The target is a YCII-related domain-containing protein from Corynebacterium.

Target sequence (its residues carry no chain prefix below): METYSVDYDWAWGTKRPGDPVTLRAHFTFSDAATARRAVASFFDALPERGGVHGSGGWSAHEVTGSATPTTRVIDFMAGGEDVADAIAYATEDAAAHFSRFDATVRWEQLPH

Starting antibody Fv (heavy chain HC and light chain LC, each numbered sequentially): VH: QVQLVQSGAEVKKPGSSVKVSCKASGGNFRNSIGHWVRQAPGQGLEWMGIIFIIYDAAYYNQRFKGRVTITADESTSTAYMELSSLRSEDTAVYYCARRPSLRYDPTYRYVWGQGTLVTVSS VL: DIVMTQTPLSLSVTPGQPASISCRSSQSLYSIFVPRALHWYLQKPGQSPQLLIYEISNRDSGVPDRFSGSGSGTDFTLKISRVEAEDVGVYYCMQFKHLPNTFGQGTKLEIK

Modelled complex:
């Protein structure tokens, strides 16, 4: 699985540098059972405080309503001066995890 | 304990460039974030830019409009700031500062170098 | 850019008396990823700035407990309960919520 190459112009945004950004990942799996297992194990391994899953300056949550049985959508969020670093680490961790399930990914930079 | 030692004072002519070095001892250089700040004589502090050393990626204060370049050399644990097209207004003490990336230390505690005086005179 | 405004710009204090320095930001320094985005620095004569208070209220290693920081939102305060001769210098607040990081103008502390 290819990792996301950080877009610093997007991450730093000219309007409010350091405001939170959201990187949306569309993961596609071979079947629904694999998709459920992969996503559940990703969040189970992630630190959680107050219902927010995250690590290293970033957080993640699953987006409902856009998913299909074999496509799961996860938003990765980060902010502050570490925003680019945190996005890079989030995508590295996600790619490492989901490649074990033979997933493919499409990355979508959400507008500020 | 991390210590930052900067290169010595320099005297430069207008229109030239200066490259200030900042050598780190201790800590994990690769997994750290570097900042550069300057202080003109009798003035306050002005932020110049940041480098994410592991990605060799830098973000600059737009006030410098491409005159500043920040780089790092992992093999020598040394960061560099180069300011080009020097003007008399660039006379200042230039400081490097560094902290661990947030993944490895969740605090925003910066360590500063001793400063490097750059004097731009004709 | 976030503008940081310090008051007073100069302060003359009798040894043993308290001192208080205000720092106000042009916008809130809170975000969910960087909730405490303000530091205080002391620059003693002829020296580089040294960290005094990190993330609003935490004393850096070796900083005496007569120094305290407080505040939230846009208003922040550094207090010295009993000023000593070694406290002479210029005090700066710095925000690190957004890039560029920005500093207050500085408050010069002198002993009467």
């Amino acid at each position: 699985m290819e990792t996301y190459s950080v877009d610093y112009d997007w991450a730093w945004g000219t309007k409010r540098p350091g405001d939170p950004v959201t990187l949306r990942a569309h993961f596609t799996f071979s079947d629904a059972a694999t998709a459920r297992r992969a996503v559940a194990s990703f969040f189970d391994a992630l630190p959680e405080r107050g219902g927010v899953h995250g690590s290293g300056g970033w957080s993640a949550h699953e987006v409902t309503g856009s998913a299909t049985p074999t496509t799961r959508v996860i938003d990765f969020m980060a902010g502050g001066e570490d925003v680019a670093d945190a996005i890079a680490y989030a995508t590295e961790d996600a790619a490492a995890h989901f490649s074990r399930f033979d997933a493919t990914v499409r990355w979508e930079q959400l507008p500020h | 304990q991390v210590q930052l030692v900067q290169s010595g004072a320099e005297v430069k002519k207008p229109g030239s460039s200066v490259k200030v070095s900042c050598k780190a001892s201790g800590g994990n250089f690769r997994n750290s974030i570097g900042h550069w700040v300057r202080q003109a004589p009798g003035q306050g502090l002005e932020w110049m830019g940041i480098i994410f050393i592991i990605y060799d990626a830098a973000y600059y204060n737009q006030r410098f409009k491409g005159r500043v370049t920040i780089t790092a050399d992992e093999s020598t644990s040394t960061a560099y700031m180069e300011l080009s097209s020097l003007r008399s207004e660039d006379t200042a003490v230039y400081y490097c500062a560094r902290r661990p990336s947030l993944r490895y230390d969740p605090t925003y505690r910066y360590v500063w170098g001793q400063g490097t005086l750059v004097t731009v005179s004709s | 850019d976030i503008v940081m405004t310090q008051t007073p710009l100069s302060l003359s204090v009798t040894p043993g008396q308290p001192a208080s320095i205000s720092c106000r930001s042009s916008q809130s320094l809170y975000s969910i990823f960087v909730p405490r985005a303000l530091h205080w620095y002391l620059q003693k004569p002829g020296q580089s700035p040294q960290l005094l208070i990190y993330e609003i209220s935490n004393r850096d290693s070796g900083v005496p407990d007569r120094f305290s920081g407080s505040g939230s939102g846009t208003d922040f305060t550094l207090k010295i309960s009993r000023v000593e001769a070694e406290d002479v210098g210029v005090y700066y607040c710095m925000q690190f919520k957004h890039l560029p990081n920005t500093f207050g103008q500085g408050t010069k502390l002198e002993i009467k």

All the structures and binding outcomes here come from computation, and none has been measured.

In round 1, the binder with LC Asn101→Asp is predicted to outbind the starting design. The asparagine, in CDR-L3, only grazes target Glu81, and the aspartate puts a negative charge near that same glutamate, which would normally be unfavorable. The local contact therefore doesn't explain the gain. LC His98 does pick up packing against Arg16, and LC Leu99 against Pro17, so the loop may be settling differently. This becomes the working design.

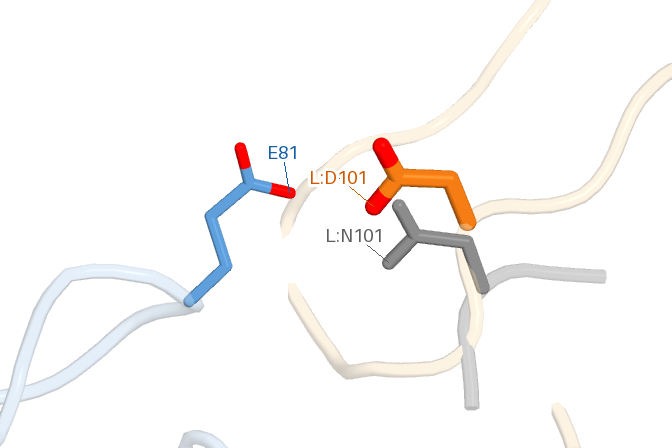
LC Asn101→Asp beside target Glu81, with the old side chain in gray, the new one in orange and target residues in blue. Here and below, any dashes link polar atoms that lie close in one sampled model; only those that persist from model to model count as bonds in the text.

In round 2, modelled affinity after LC His98→Asp stands below that of the working design. This CDR-L3 histidine rests against Arg16 and Gly18 in a target loop and hydrogen-bonds to Asp19. You might expect an aspartate to pair with the arginine, but it only brushes Arg16 and Gly18, and the bond to Asp19 is gone. HC Tyr55 also loses its hydrogen bond to Glu92. A short acid probably makes a poor neighbor for Asp19, and the histidine stays.

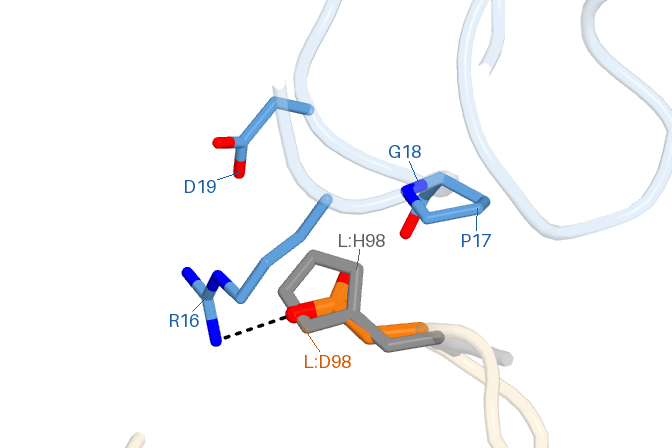
LC His98→Asp with target Arg16, Pro17, Gly18 and Asp19.

Round 3's HC Ile50→Thr, compared with the working design, is predicted to reduce affinity for the target. The CDR-H2 isoleucine makes only marginal contact with Glu81, and threonine makes no lasting target contact at all. That is little to lose directly, so the larger, nonpolar side chain may also be supporting its neighbors in the antibody. Isoleucine is kept.

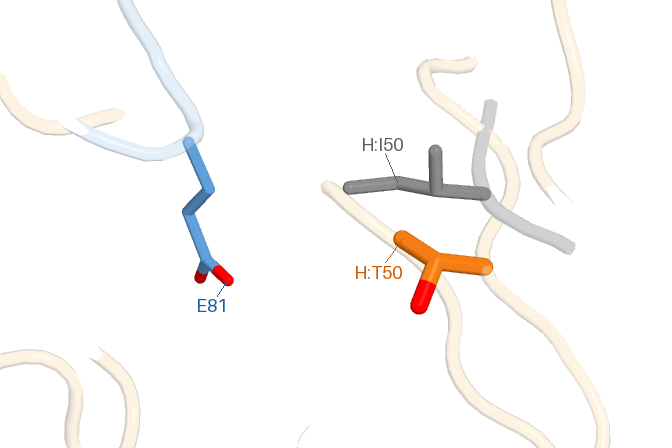
HC Ile50→Thr with target Glu81.

For HC Tyr108→Phe in round 4, the prediction is affinity roughly retained from the working design. Either ring at this CDR-H3 position lies against Glu81, which suggests that the hydroxyl adds little at this stage. With no clear gain, the working design keeps its tyrosine.

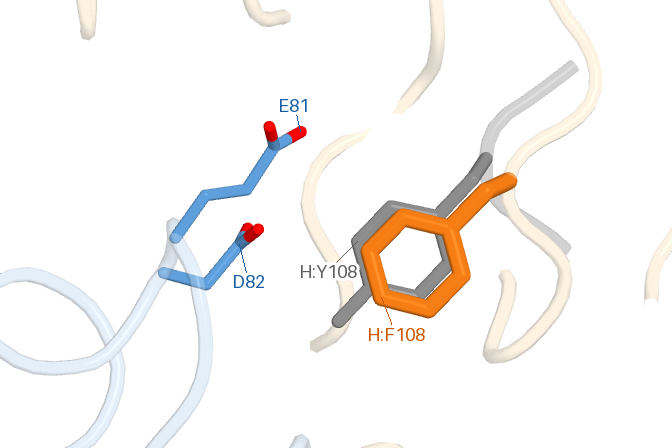
HC Tyr108→Phe with target Glu81 and Asp82.

Here's what LC Lys97→Leu does to this binder in round 5: it raises predicted affinity. The CDR-L3 lysine only skims Gly18, Gly80 and Glu81, whereas the leucine's backbone forms a hydrogen bond with the backbone of Glu81. Since that bond uses no side-chain atoms, leucine presumably helps by changing how the loop sits. HC Tyr108 gives up its packing on Glu81 in this model, but the replacement is carried forward alongside LC Asp101.

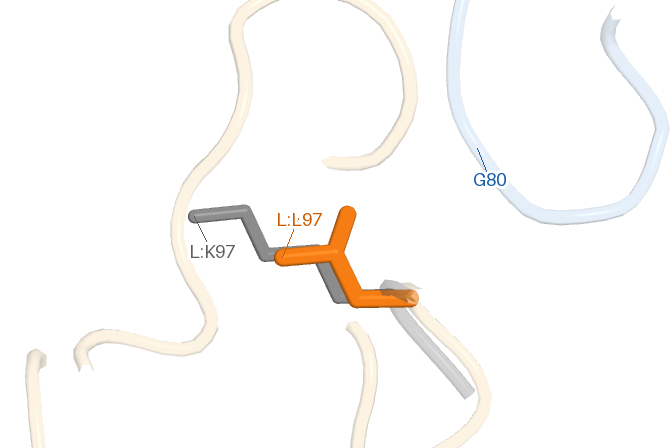
LC Lys97→Leu with target Gly80.

With HC Phe52→Ala/HC Arg103→Leu in round 6, affinity is expected to fall far below that of the working design. The CDR-H2 phenylalanine covers Trp12, Asp82 and Asp85, while alanine hardly reaches Trp12 and Asp85. In CDR-H3, leucine preserves the arginine's packing against Tyr89 but cannot make its salt bridges to the helical residues Glu92 and Asp93. Despite a couple of new contacts elsewhere, the hydrogen bonds from HC Tyr55 to Glu92 and from LC Leu97 to Glu81 also disappear. Either replacement could be costly, and neither is kept.

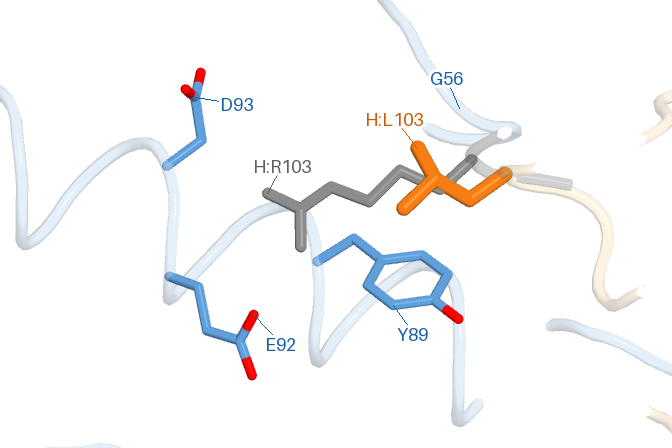
HC Arg103→Leu with target Tyr89, Glu92 and Asp93.

In round 7, the binder with HC Arg99→Leu/LC His98→Tyr is predicted to underperform the working design by a wide margin. Beforehand, the CDR-H3 arginine forms salt bridges with both Glu81 and Asp82, and the histidine hydrogen-bonds to Arg16 while fitting against Arg16, Gly18 and Asp19. The variant cannot be placed reliably on the target, so there are no new contacts to read. Removing a positive charge from two acids is a plausible cause, though the bulkier tyrosine may contribute. Both are dropped.

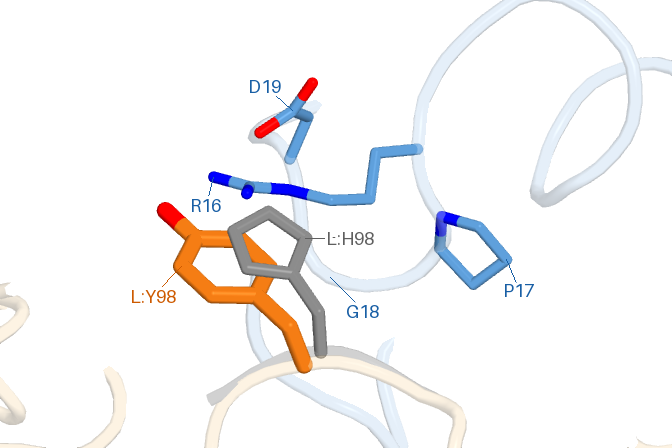
LC His98→Tyr with the target loop from Arg16 to Asp19.

In round 8, computed affinity after HC Ile33→Pro/LC Phe96→His stands above that of the working design. Neither position has much direct contact. In CDR-H1, isoleucine grazes Asp82 and Asp85, and proline just Asp82, while in CDR-L3 both rings only brush Glu81. The gains appear in CDR-H2, where HC Ile54 now meets Tyr89 and HC Tyr55 meets Val6 and Tyr8. That suggests an indirect adjustment of the fit, which can't be assigned to either replacement alone. Both join the working design.

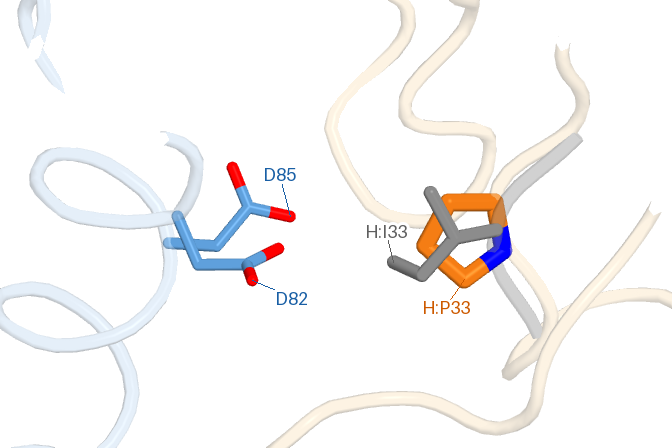
HC Ile33→Pro with target Asp82 and Asp85.

Round 9's HC Arg103→Ile, compared with the updated working design, is predicted to reduce affinity sharply. Isoleucine still lies against Tyr89 and adds Asp85, but the salt bridges to Glu92 and Asp93 vanish. CDR-H2 contacts shift too: HC Tyr55 gains Ala84 and a hydrogen bond to Asp85, while HC Phe52 loses Asp82 and Asp85 and HC Ile54 loses Tyr89. This time the arginine is replaced on its own, and the likely lesson is that nonpolar packing cannot stand in for its charge on this acidic helix. Arginine stays.

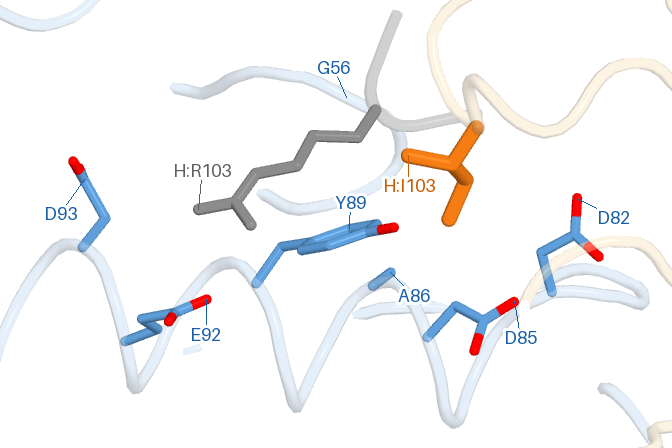
HC Arg103→Ile with target Asp85, Tyr89, Glu92 and Asp93.

For LC Phe33→Trp/LC Asp101→Lys in round 10, the prediction is affinity greatly diminished versus the working design. Locally, both look attractive. The CDR-L1 tryptophan keeps the phenylalanine's contacts with Pro20, Met77, Ala78 and Gly79 and adds Gly57 and Trp58, and lysine turns the like-charge approach to Glu81 into a salt bridge. Those contacts don't explain the result. The cost may lie in the heavy chain, which gains some packing but loses that of HC Phe52 on Asp82 and Asp85 and of HC Ile54 on Tyr89. The pair is set aside.

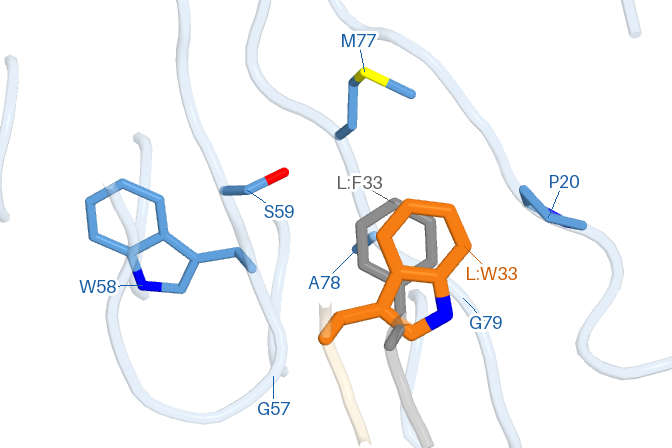
LC Phe33→Trp with target Pro20, Gly57, Trp58, Met77, Ala78 and Gly79.

Here's what HC Tyr110→Pro does in round 11: it lowers modelled affinity relative to the working design. This CDR-H3 tyrosine hydrogen-bonds to Glu81, whereas proline has no donor and holds no stable contact with the target. LC His96 moves against Glu81, but HC Tyr108 comes off it, and Tyr89 loses both its hydrogen bond with HC Ser101 and its packing with HC Ile54. Proline's restricted backbone may be disturbing the loop as well as removing a bond. Tyrosine is retained.

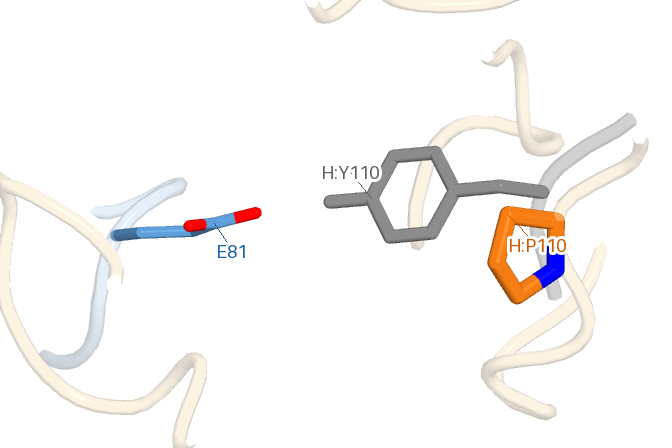
HC Tyr110→Pro with target Glu81.

With LC Gln27→Asp in round 12, predicted affinity stays about level with the working design. The CDR-L1 glutamine hydrogen-bonds to Arg16. Aspartate packs against that arginine and forms a salt bridge, and LC Ile2 comes into contact with it too. One polar interaction replaces another, and the cost of stripping water from the charges may cancel any advantage. The working design keeps glutamine.

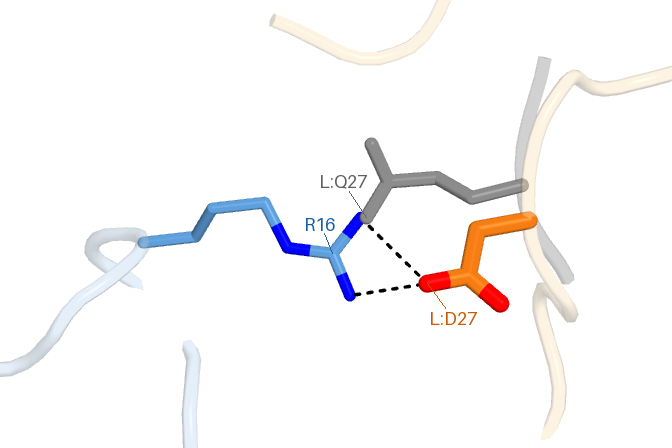
LC Gln27→Asp with target Arg16.

In round 13, the binder with HC Tyr55→Glu/HC Arg99→Lys is predicted to fall far short of the working design. The CDR-H2 tyrosine spreads over Val6, Tyr8, Asp85, Ala88 and Tyr89 and hydrogen-bonds to Glu92. Glutamate holds only Val6, Tyr8 and Ala88, and brings negative charge toward an acidic helix. Lysine keeps both of the arginine's salt bridges, to Glu81 and Asp82, so the lost tyrosine is the likelier cause, although the pair doesn't separate them. New contacts elsewhere, including a salt bridge from HC Arg30 to Glu92, don't compensate, and neither replacement is kept.

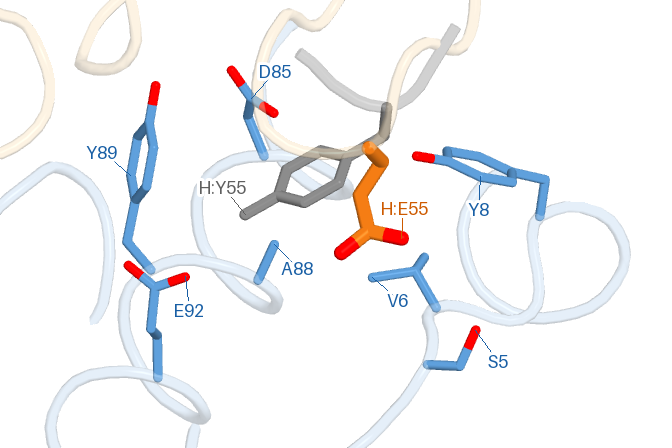
HC Tyr55→Glu with target Val6, Tyr8, Asp85, Ala88, Tyr89 and Glu92.

In round 14, expected affinity after HC Arg103→Leu/LC Phe33→Gln stands far below that of the working design. The pair removes the arginine that bridges to Glu92 and Asp93 and the ring that sits on Pro20, Met77, Ala78 and Gly79. No trustworthy bound arrangement emerges, so the new contacts are unknown. Round 9 suggests that losing the arginine could be enough, which leaves the glutamine's share unresolved. Both are discarded.

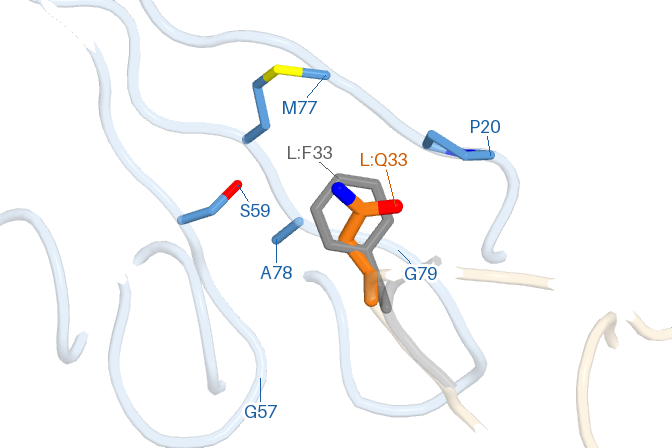
LC Phe33→Gln with target Pro20, Met77, Ala78 and Gly79.

Round 15's HC Leu102→Lys, compared with the working design, is predicted to reduce affinity steeply. Both side chains reach from CDR-H3 to Gly57 and Asp82, but lysine gains no salt bridge with the aspartate. HC Tyr108 adds packing on Asp82, while HC Ile54 loses Tyr89 and HC Tyr55 loses Val6. These modest changes hardly account for so large a drop. Possibly the charge is partly buried without a well-placed partner. Leucine stays.

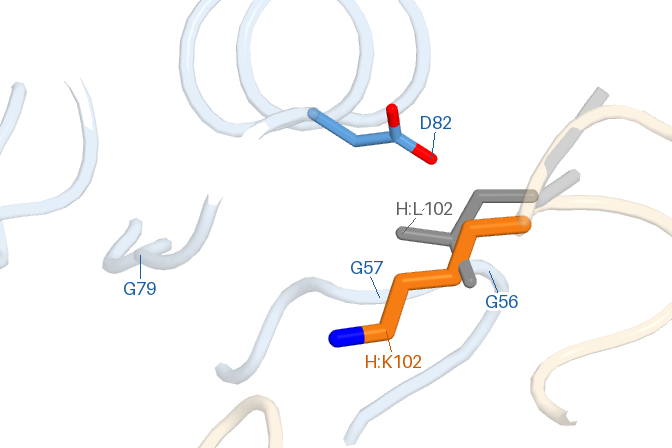
HC Leu102→Lys with target Gly56, Gly57, Gly79 and Asp82.

For HC Ile50→Trp/HC Ala58→Val in round 16, the prediction is affinity much diminished versus the working design. Both sit in CDR-H2. Tryptophan presses against Trp12 and Glu81 where isoleucine only grazed Glu81, and valine trades alanine's faint contact with Trp12 for a faint one with Tyr8. Although HC Tyr55 and HC Tyr108 gain contacts, HC Phe52 loses Trp12 and Asp82, and HC Ile54 loses Tyr89. The added bulk may be displacing useful neighbors, and the pair is not kept.

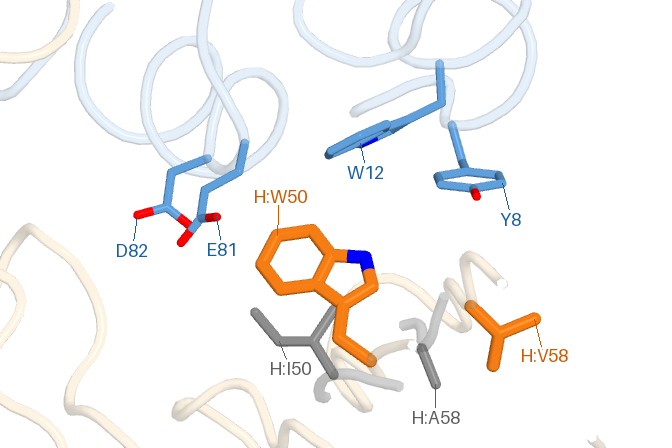
HC Ile50→Trp/HC Ala58→Val with target Tyr8, Trp12, Glu81 and Asp82.

The best design overall is the working design from round 8, carrying HC Ile33→Pro/LC Phe96→His/LC Lys97→Leu/LC Asn101→Asp. It is predicted to bind far better than the start, and its interface is modelled with confidence.

Final sequence: VH: QVQLVQSGAEVKKPGSSVKVSCKASGGNFRNSPGHWVRQAPGQGLEWMGIIFIIYDAAYYNQRFKGRVTITADESTSTAYMELSSLRSEDTAVYYCARRPSLRYDPTYRYVWGQGTLVTVSS VL: DIVMTQTPLSLSVTPGQPASISCRSSQSLYSIFVPRALHWYLQKPGQSPQLLIYEISNRDSGVPDRFSGSGSGTDFTLKISRVEAEDVGVYYCMQHLHLPDTFGQGTKLEIK

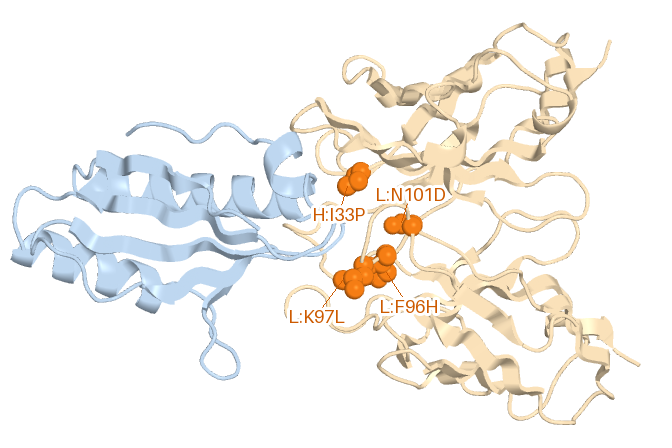
The whole final complex, with the target in pale blue, the binder in pale orange and the side chains that differ from the start as orange spheres.

Against this target, the predictions favor well-placed positive charges surrounded by aromatic and nonpolar packing. The clearest case is arginine at HC 103, facing Glu92 and Asp93. At Glu81 and Asp82, they favor a hydrogen-bonding tyrosine at HC 110 and leucine at HC 102, with either tyrosine or phenylalanine at HC 108. On the light chain, they favor histidine at LC 98 against the Arg16 to Asp19 loop, leucine at LC 97 and, despite its charge, aspartate at LC 101. LC 27 accepts glutamine or aspartate. HC Arg99 and the rings of HC Phe52, HC Tyr55 and LC Phe33 also carry the modelled interface, though they were only changed in pairs.

The predictions disfavor nonpolar replacements for those two arginines, an acid at LC 98, lysine at HC 102, proline at HC 110 and threonine at HC 50. With less certainty, they also disfavor an acid at HC 55 and extra bulk at HC 50. An added salt bridge is no guarantee of improvement. Every predicted gain comes from changing residues that had scarcely any target contact, while leaving the main contact residues in place.